Researcher: The target is a bacterial TusA-related sulfurtransferase: MSNSCDADYFLDITSDVCPITFVKTKLKLEKMQVGETLSVRLKGEEPRRNVPESVQELGHLILKLEPEVIAEGVSVFHLLIQKKG

The starting nanobody, numbered sequentially like the target rather than by an antibody scheme, is: QVQLQESGGGLVQAGGSLRLSCAASGSTFHIVARGWYRQAPGKLRELVAAILFHGETEYADSVKGRFTISRDNAKNTVYLQMNSLKAEDTAVYYCNALTWYYYRGTDYWGQGTQVTVSS

Predicted starting complex, target first:
Amino acid sequence: MSNSCDADYFLDITSDVCPITFVKTKLKLEKMQVGETLSVRLKGEEPRRNVPESVQELGHLILKLEPEVIAEGVSVFHLLIQKKG
Amino acid sequence: QVQLQESGGGLVQAGGSLRLSCAASGSTFHIVARGWYRQAPGKLRELVAAILFHGETEYADSVKGRFTISRDNAKNTVYLQMNSLKAEDTAVYYCNALTWYYYRGTDYWGQGTQVTVSS
Repeated sequence: MSNSCDADYFLDITSDVCPITFVKTKLKLEKMQVGETLSVRLKGEEPRRNVPESVQELGHLILKLEPEVIAEGVSVFHLLIQKKG
Repeated sequence: QVQLQESGGGLVQAGGSLRLSCAASGSTFHIVARGWYRQAPGKLRELVAAILFHGETEYADSVKGRFTISRDNAKNTVYLQMNSLKAEDTAVYYCNALTWYYYRGTDYWGQGTQVTVSS
């Protein structure tokens, strides 16, 4: 299974639901320095759409959004974020 | 929409304790997180502590073990218990509320309360 060892930080929110998915991501970013990267492991269509959109609204950069290797019909994704100013 | 009132700041000697309070009023139904941030002169505002609506907490590494965030839901109030205070804790402390409404998060801020730790 792939992982995101290229990021400065990692957050797994696959066990969380809206709005906690967003809140945890926001709080993690707030502990980081500008320019650092965060890989977020998330599950489901709602967080796949809303976490990236909400992070962009906060002013951060989405570098990637890619599926993890999926064996069955439930989708897990890795979202790579760069903290901006 | 959400109004926040801070209290409890002041001057304290190193090693001492203070307890900050932040009462929320207005449209509080949509609050999903409450928190404390601080800003020292010449520095960026930084997260100190947060409590999420389901009770999970987060702390800055520099305050873990010394500061505790708690809440009283009946009073719509969060507290920051600050123990073992150090000179580097000197800052303006702001309380924060994060609302979530139709997939949009909005931060609300208090006016700030000064905490000064003397040696």

Modeller: All structures and outcomes here are computed predictions, with no experimental check.

Researcher: Binder A50 in CDR2 rests against target L27, while G105 in CDR3 grazes target F22. How is binding affected by A50->L with G105->V?

Modeller: Negatively, in the prediction. V105 reaches target F22, S54 and L58, and L50 keeps L27, but binder L47 and Y59 lose their target contacts. The added bulk may tilt the nanobody, so the starting sequence remains the working design.

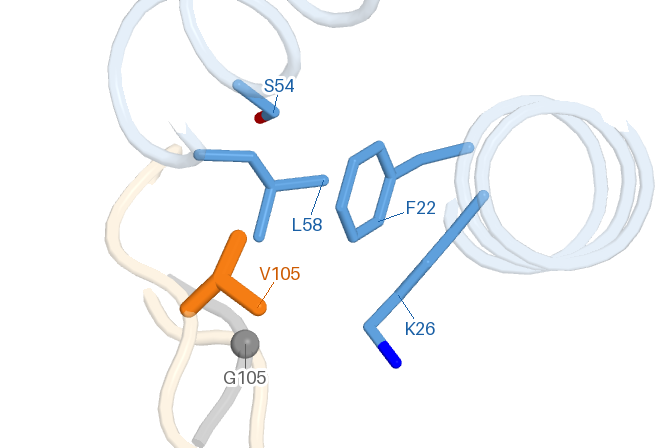
G105->V near target F22, S54 and L58, with the old side chain gray, the new one orange and target residues blue. In every panel, a dashed line is a polar contact in that particular model; only those that persist from model to model count as bonds in the text.

Researcher: Binder E56 in CDR2 forms a salt bridge with target K24, and Y103 in CDR3 touches target C18, E46 and N50. Where does E56->Y with Y103->M stand against the working design?

Modeller: About level in predicted binding, so it isn't kept. Y56 lies against K24, and M103 retains C18 and N50. Packing along the lysine may compensate for the lost charge pair.

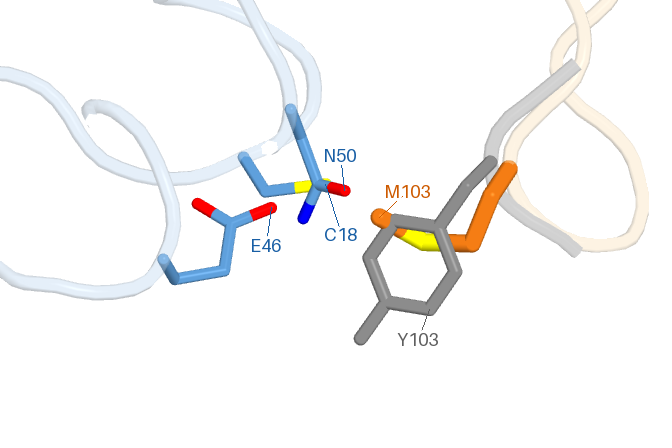
Y103->M beside target C18, E46 and N50.

Researcher: Binder H54 in CDR2 contacts target I20, and R104 in CDR3 pairs with target E57. Is the H54->G, R104->E mutant a poorer binder?

Modeller: Yes, it is predicted to be poorer. Neither new residue holds a steady contact. Glycine has no side chain to cover I20, and glutamate probably repels E57.

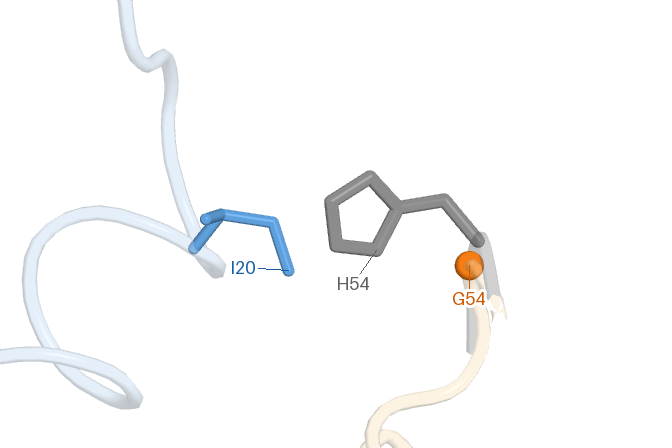
H54->G beside target I20.

Researcher: Binder L52 in CDR2 sits on target I20 and V23, and L98 in CDR3 on target V23 and K26. Do L52->F and L98->R make a better binder?

Modeller: No, a far worse one is expected, with no reliable placement on the target. Phenylalanine may crowd the helix surface, while arginine would bring positive charge close to K26.

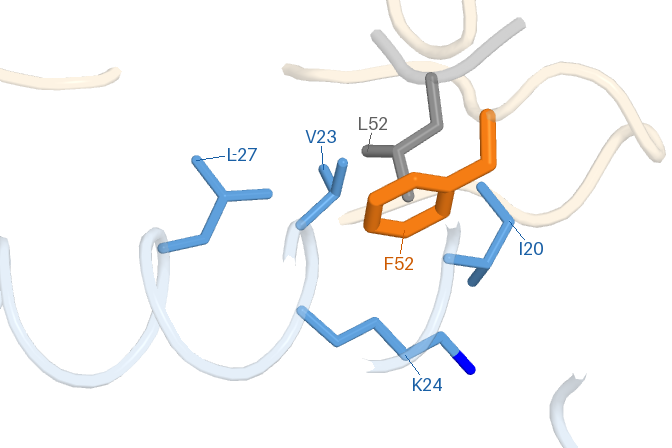
L52->F among target I20, V23, K24 and L27.

Researcher: Binder V32 in CDR1 touches target P19 and V23. D107 in CDR3 forms a salt bridge with target K26, near the similarly charged E30. What do V32->W and D107->H do to binding?

Modeller: Predicted binding falls sharply, and the docking becomes uncertain. Tryptophan may be too large for valine's space, and histidine cannot supply the negative charge.

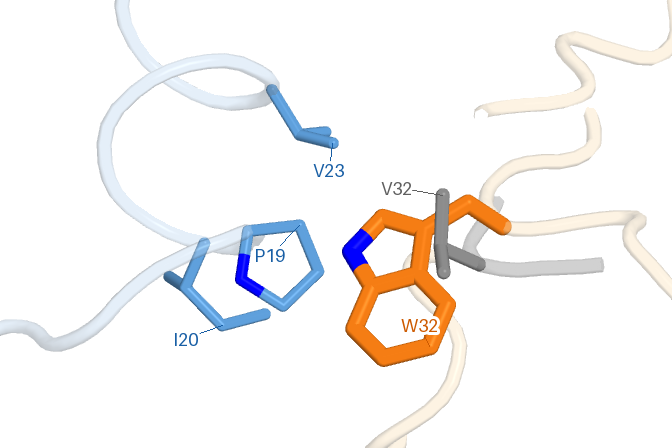
V32->W beside target P19, I20 and V23.

Researcher: Binder W100 in CDR3 covers target C18, P19 and F22. Where does W100->L stand when combined with D107->W at the K26 salt bridge?

Modeller: Far behind the working design in the prediction, without a trustworthy complex. Losing the broad aromatic face, the salt bridge or both could explain it.

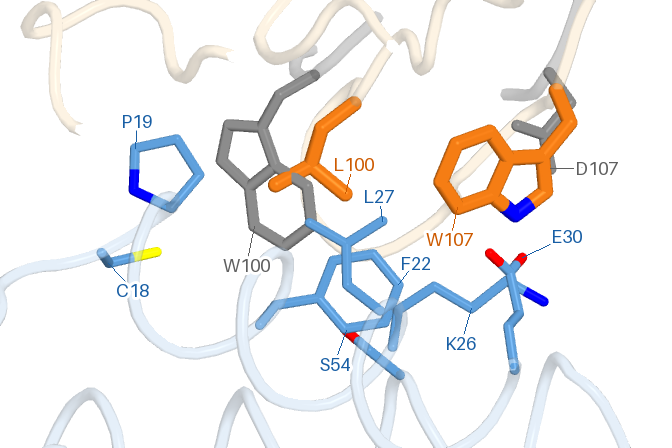
W100->L and D107->W with target C18, P19, F22, K26 and E30.

Researcher: Take binder L52, on target I20 and V23, and D107, paired with target K26. Is the L52->I, D107->Y mutant poorer?

Modeller: Yes, much poorer as modelled. I52 keeps both contacts and adds L27, but Y107 merely leans on K26. Binder R104 also loses its bridge to target E57, and L98 leaves V23, suggesting that CDR3 shifts.

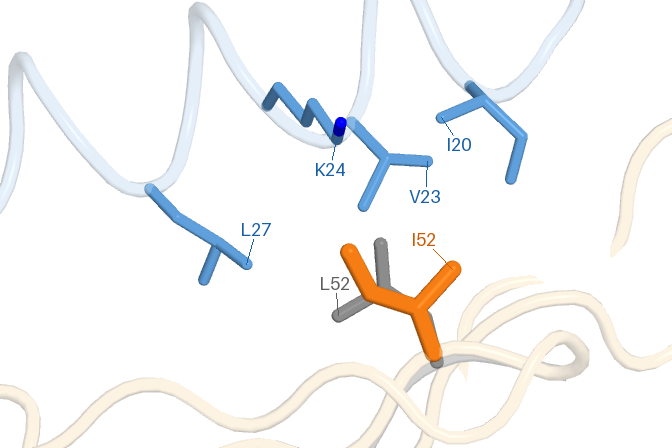
L52->I among target I20, V23, K24 and L27.

Researcher: Next to binder L52, F53 lies on target P19 and I20. Do L52->W and F53->Y improve the binder?

Modeller: No, predicted binding is far worse, and no dependable arrangement emerges. Both poor mutants with a ring at 52 hint at limited room there, though each carries another mutation.

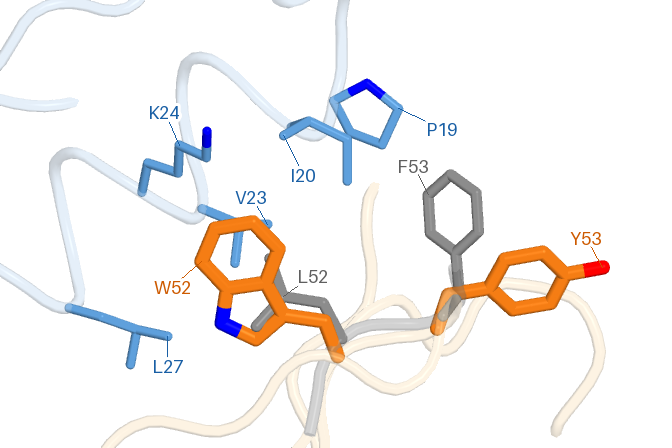
L52->W and F53->Y facing target P19, I20, V23 and L27.

Researcher: Binder Y59 in CDR2 makes a backbone hydrogen bond to target K31. How is binding affected by Y59->N, along with D107->K opposite target K26?

Modeller: Very negatively, by prediction, leaving the complex ill defined. Asparagine could still make a backbone bond, so suspicion falls more on lysine facing lysine.

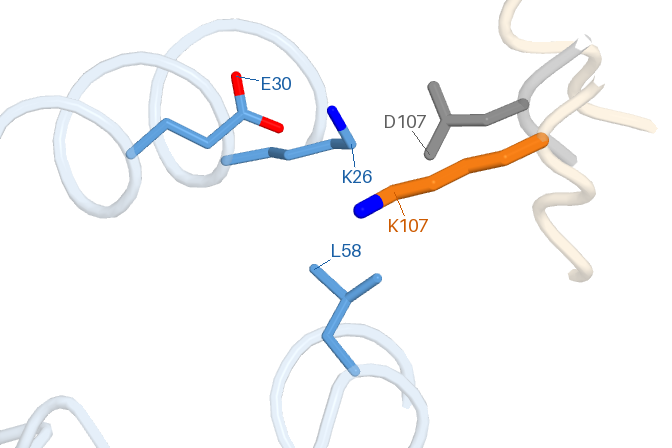
D107->K near target K26, E30 and L58.

Researcher: Binder Y103 touches target C18, E46 and N50, and D107 pairs with K26. Where does Y103->F with D107->N stand?

Modeller: Behind the working design in computed binding. F103 keeps only N50, and N107 scarcely reaches K26. Asparagine has nearly aspartate's shape, which suggests the charge matters, although the lost contacts at 103 may contribute.

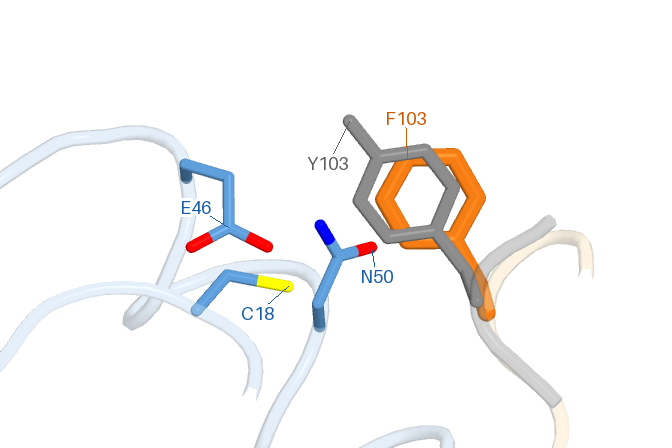
Y103->F beside target C18, E46 and N50.

Researcher: Binder F53 covers target P19 and I20, and H54 also touches I20. Is the F53->S, H54->N mutant a poorer binder?

Modeller: No, it is predicted to be better and becomes the working design. S53 only brushes I20, N54 packs against it, and binder L52 gains target L27. Smaller side chains may let CDR2 settle more comfortably.

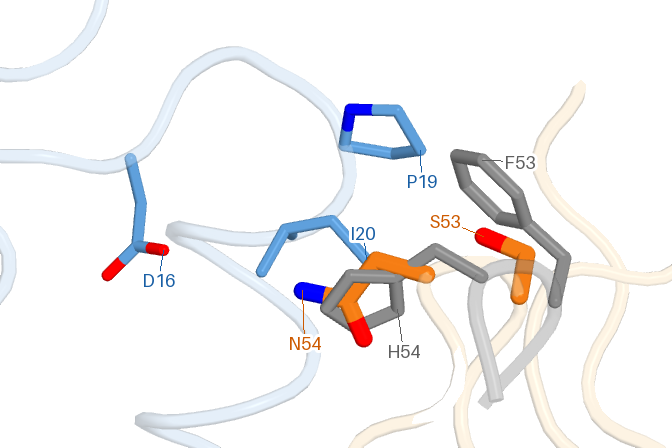
F53->S and H54->N near target D16, P19 and I20.

Researcher: Binder V32 sits on target P19 and V23, and D107 still pairs with K26. Do V32->L and D107->R make a better binder?

Modeller: No, a far worse one is predicted, with no convincing fit. Arginine probably repels K26, and even leucine may be too long at 32.

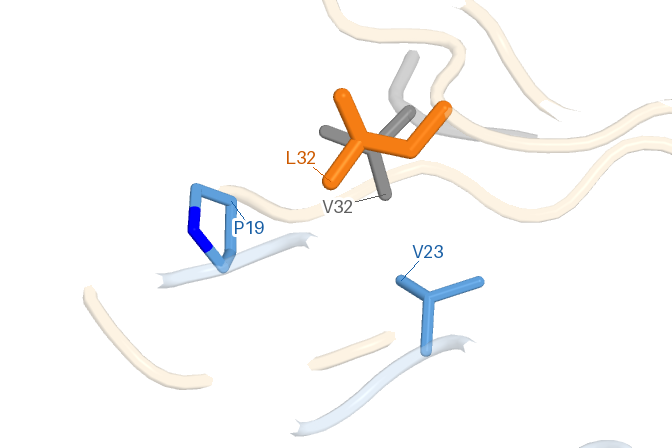
V32->L beside target P19 and V23.

Researcher: Binder R34 in CDR1 has no steady target contact, while W100 covers C18, P19 and F22. How do R34->M and W100->Y affect binding?

Modeller: Positively, in the prediction, and both are carried forward. Y100 keeps those contacts and hydrogen bonds to target S54, as does the backbone of binder Y103. Tyrosine seems suited to a greasy patch with a polar edge. M34 makes no steady contact but could help indirectly.

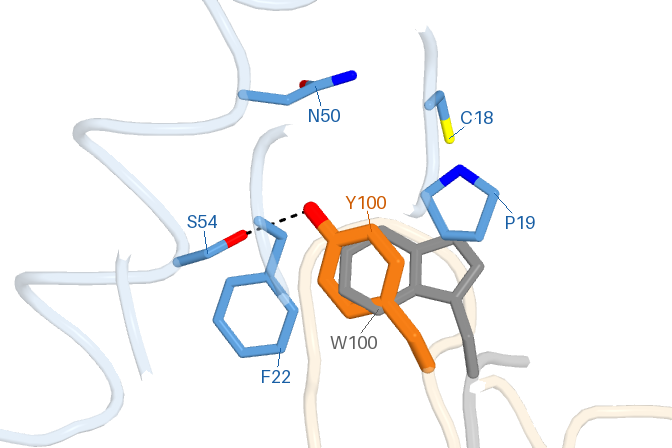
W100->Y among target C18, P19, F22, N50 and S54.

Researcher: Binder S53 now grazes target P19 and I20. Where does S53->F stand, together with D107->Q at the K26 bridge?

Modeller: Behind the working design, as computed. F53 regains its packing on both residues, and Q107 hydrogen bonds to K26. A neutral bond may be a weak substitute for the salt bridge, or the restored ring may fit less well.

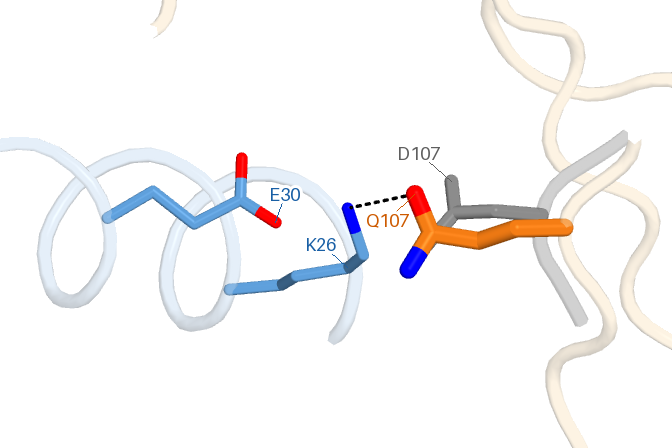
D107->Q near target K26 and E30.

Researcher: Binder A50 hardly reaches target L27 now, and Y103 lies against E53 and E57, with its backbone bonded to S54. Is the A50->V, Y103->L mutant poorer?

Modeller: No, it is expected to bind better and becomes the working design. V50 still just skims L27. L103 touches target N50 and E53 and keeps the backbone bond. The contacts don't clearly explain the gain.

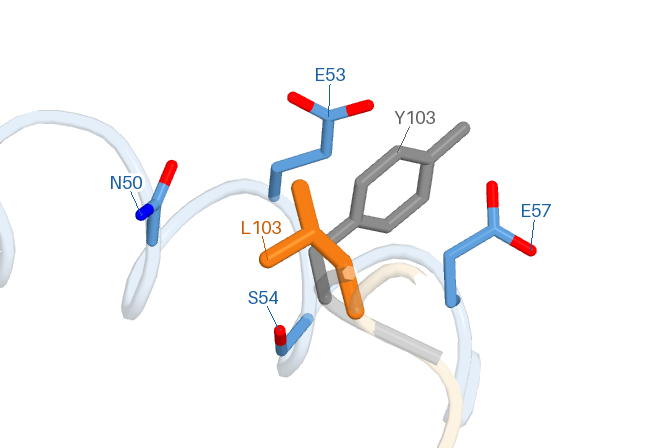
Y103->L beside target N50, E53, S54 and E57.

Researcher: Binder L52 now contacts target I20, V23 and K24, and R104 pairs with E57. Do L52->D and R104->G improve binding?

Modeller: No, it is predicted to be far worse. D52 keeps only I20, and G104 barely meets E57. The mutant puts charge on a hydrophobic patch and removes a salt bridge, both probably costly.

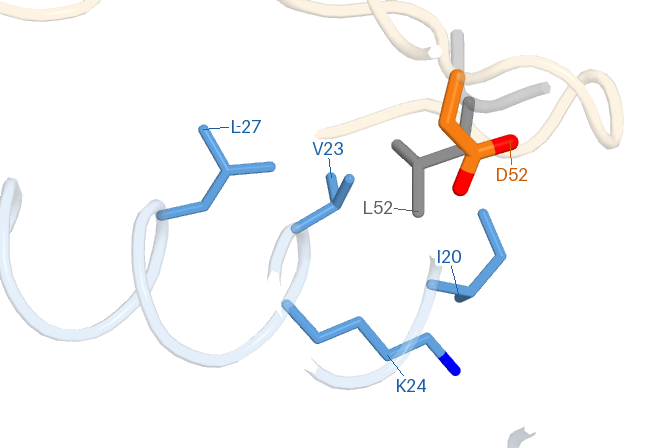
L52->D among target I20, V23, K24 and L27.

Researcher: Binder L52 and L98 share target V23, with L98 also on K26. How is binding affected by L52->Q and L98->V?

Modeller: Very negatively, as modelled. Q52 retains only V23, and V98 touches F22 and K26 instead of V23. Binder N54 loses I20, and E56 its bridge to K24. Polar or shorter replacements seem to cover this helix poorly.

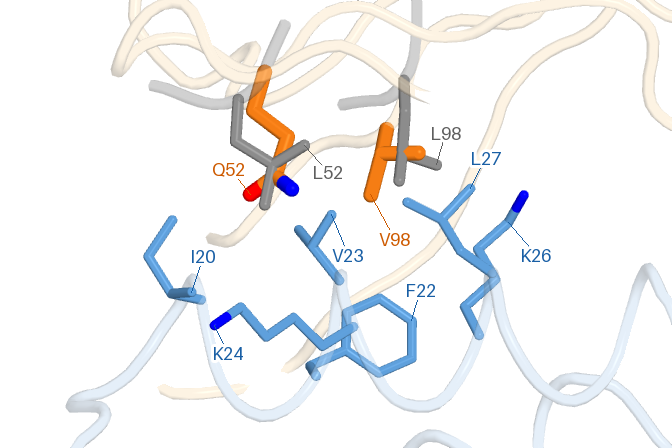
L52->Q and L98->V along target I20, F22, V23, K24 and K26.

Researcher: Binder E56 pairs with target K24, close to acidic D16, and D107 pairs with K26. Where does E56->L with D107->S stand?

Modeller: Behind the working design in predicted binding. Each new residue only grazes its lysine. Any relief from nearby like charges apparently fails to repay two lost salt bridges.

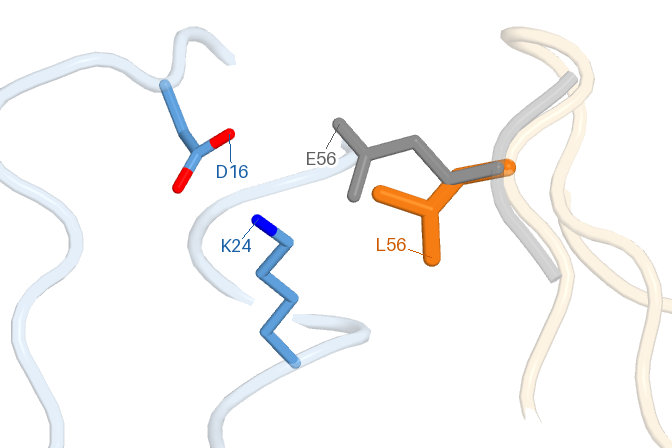
E56->L near target D16 and K24.

Researcher: With binder V32 on target P19 and V23, and D107 paired with K26, is the V32->E, D107->Y mutant poorer?

Modeller: Yes, far poorer by prediction, with no credible docking. Glutamate likely suits that nonpolar patch badly, and tyrosine removes the salt bridge.

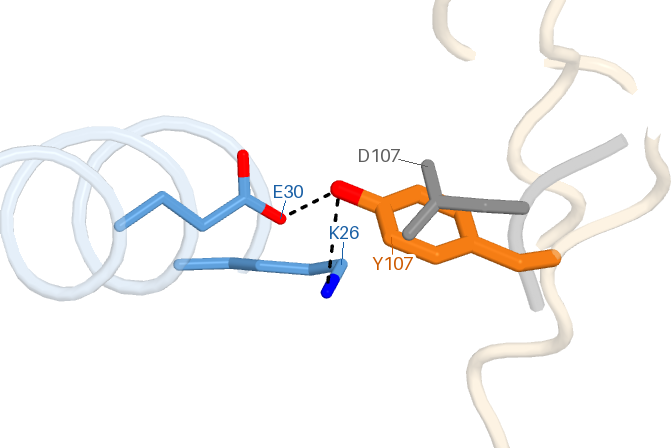
D107->Y near target K26 and E30.

Researcher: Which design is best overall?

Modeller: The one carrying R34->M, A50->V, F53->S, H54->N, W100->Y and Y103->L. It is predicted to bind far better than the start, with a confidently modelled interface: QVQLQESGGGLVQAGGSLRLSCAASGSTFHIVAMGWYRQAPGKLRELVAVILSNGETEYADSVKGRFTISRDNAKNTVYLQMNSLKAEDTAVYYCNALTYYYLRGTDYWGQGTQVTVSS

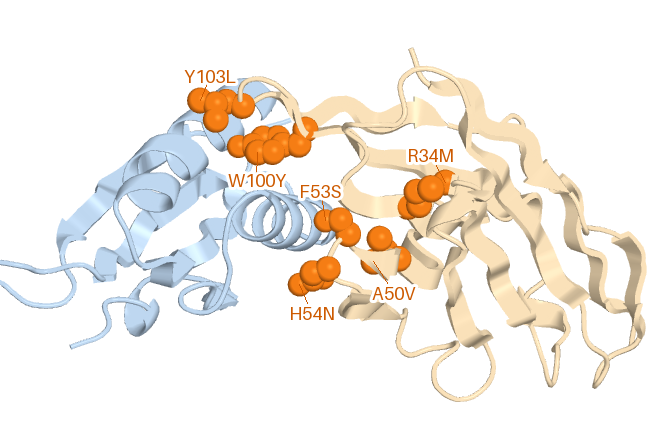
The final complex, target pale blue and binder pale orange, with side chains that differ from the start as orange spheres.

Researcher: What does this target want from a binder?

Modeller: The predictions favor moderately sized hydrophobic side chains, binder V32, L52 and L98, over target P19, I20 and V23. They favor tyrosine at 100, covering target P19 and F22 while bonding to S54, with L103 nearby and small polar residues at 53 and 54.

Around that core, binder D107, E56 and E58 pair with target K26, K24 and K31, R104 pairs with target E57, and framework Y37 hydrogen bonds to target E30. Every mutant replacing D107 is predicted to be worse, especially those with aromatic or positive replacements, whereas E56 appears more negotiable.

The predictions argue against large rings or charges at 32 and 52, a positive or shorter side chain at 98, and losing arginine at 104. All mutations come in pairs, so each individual preference remains an inference.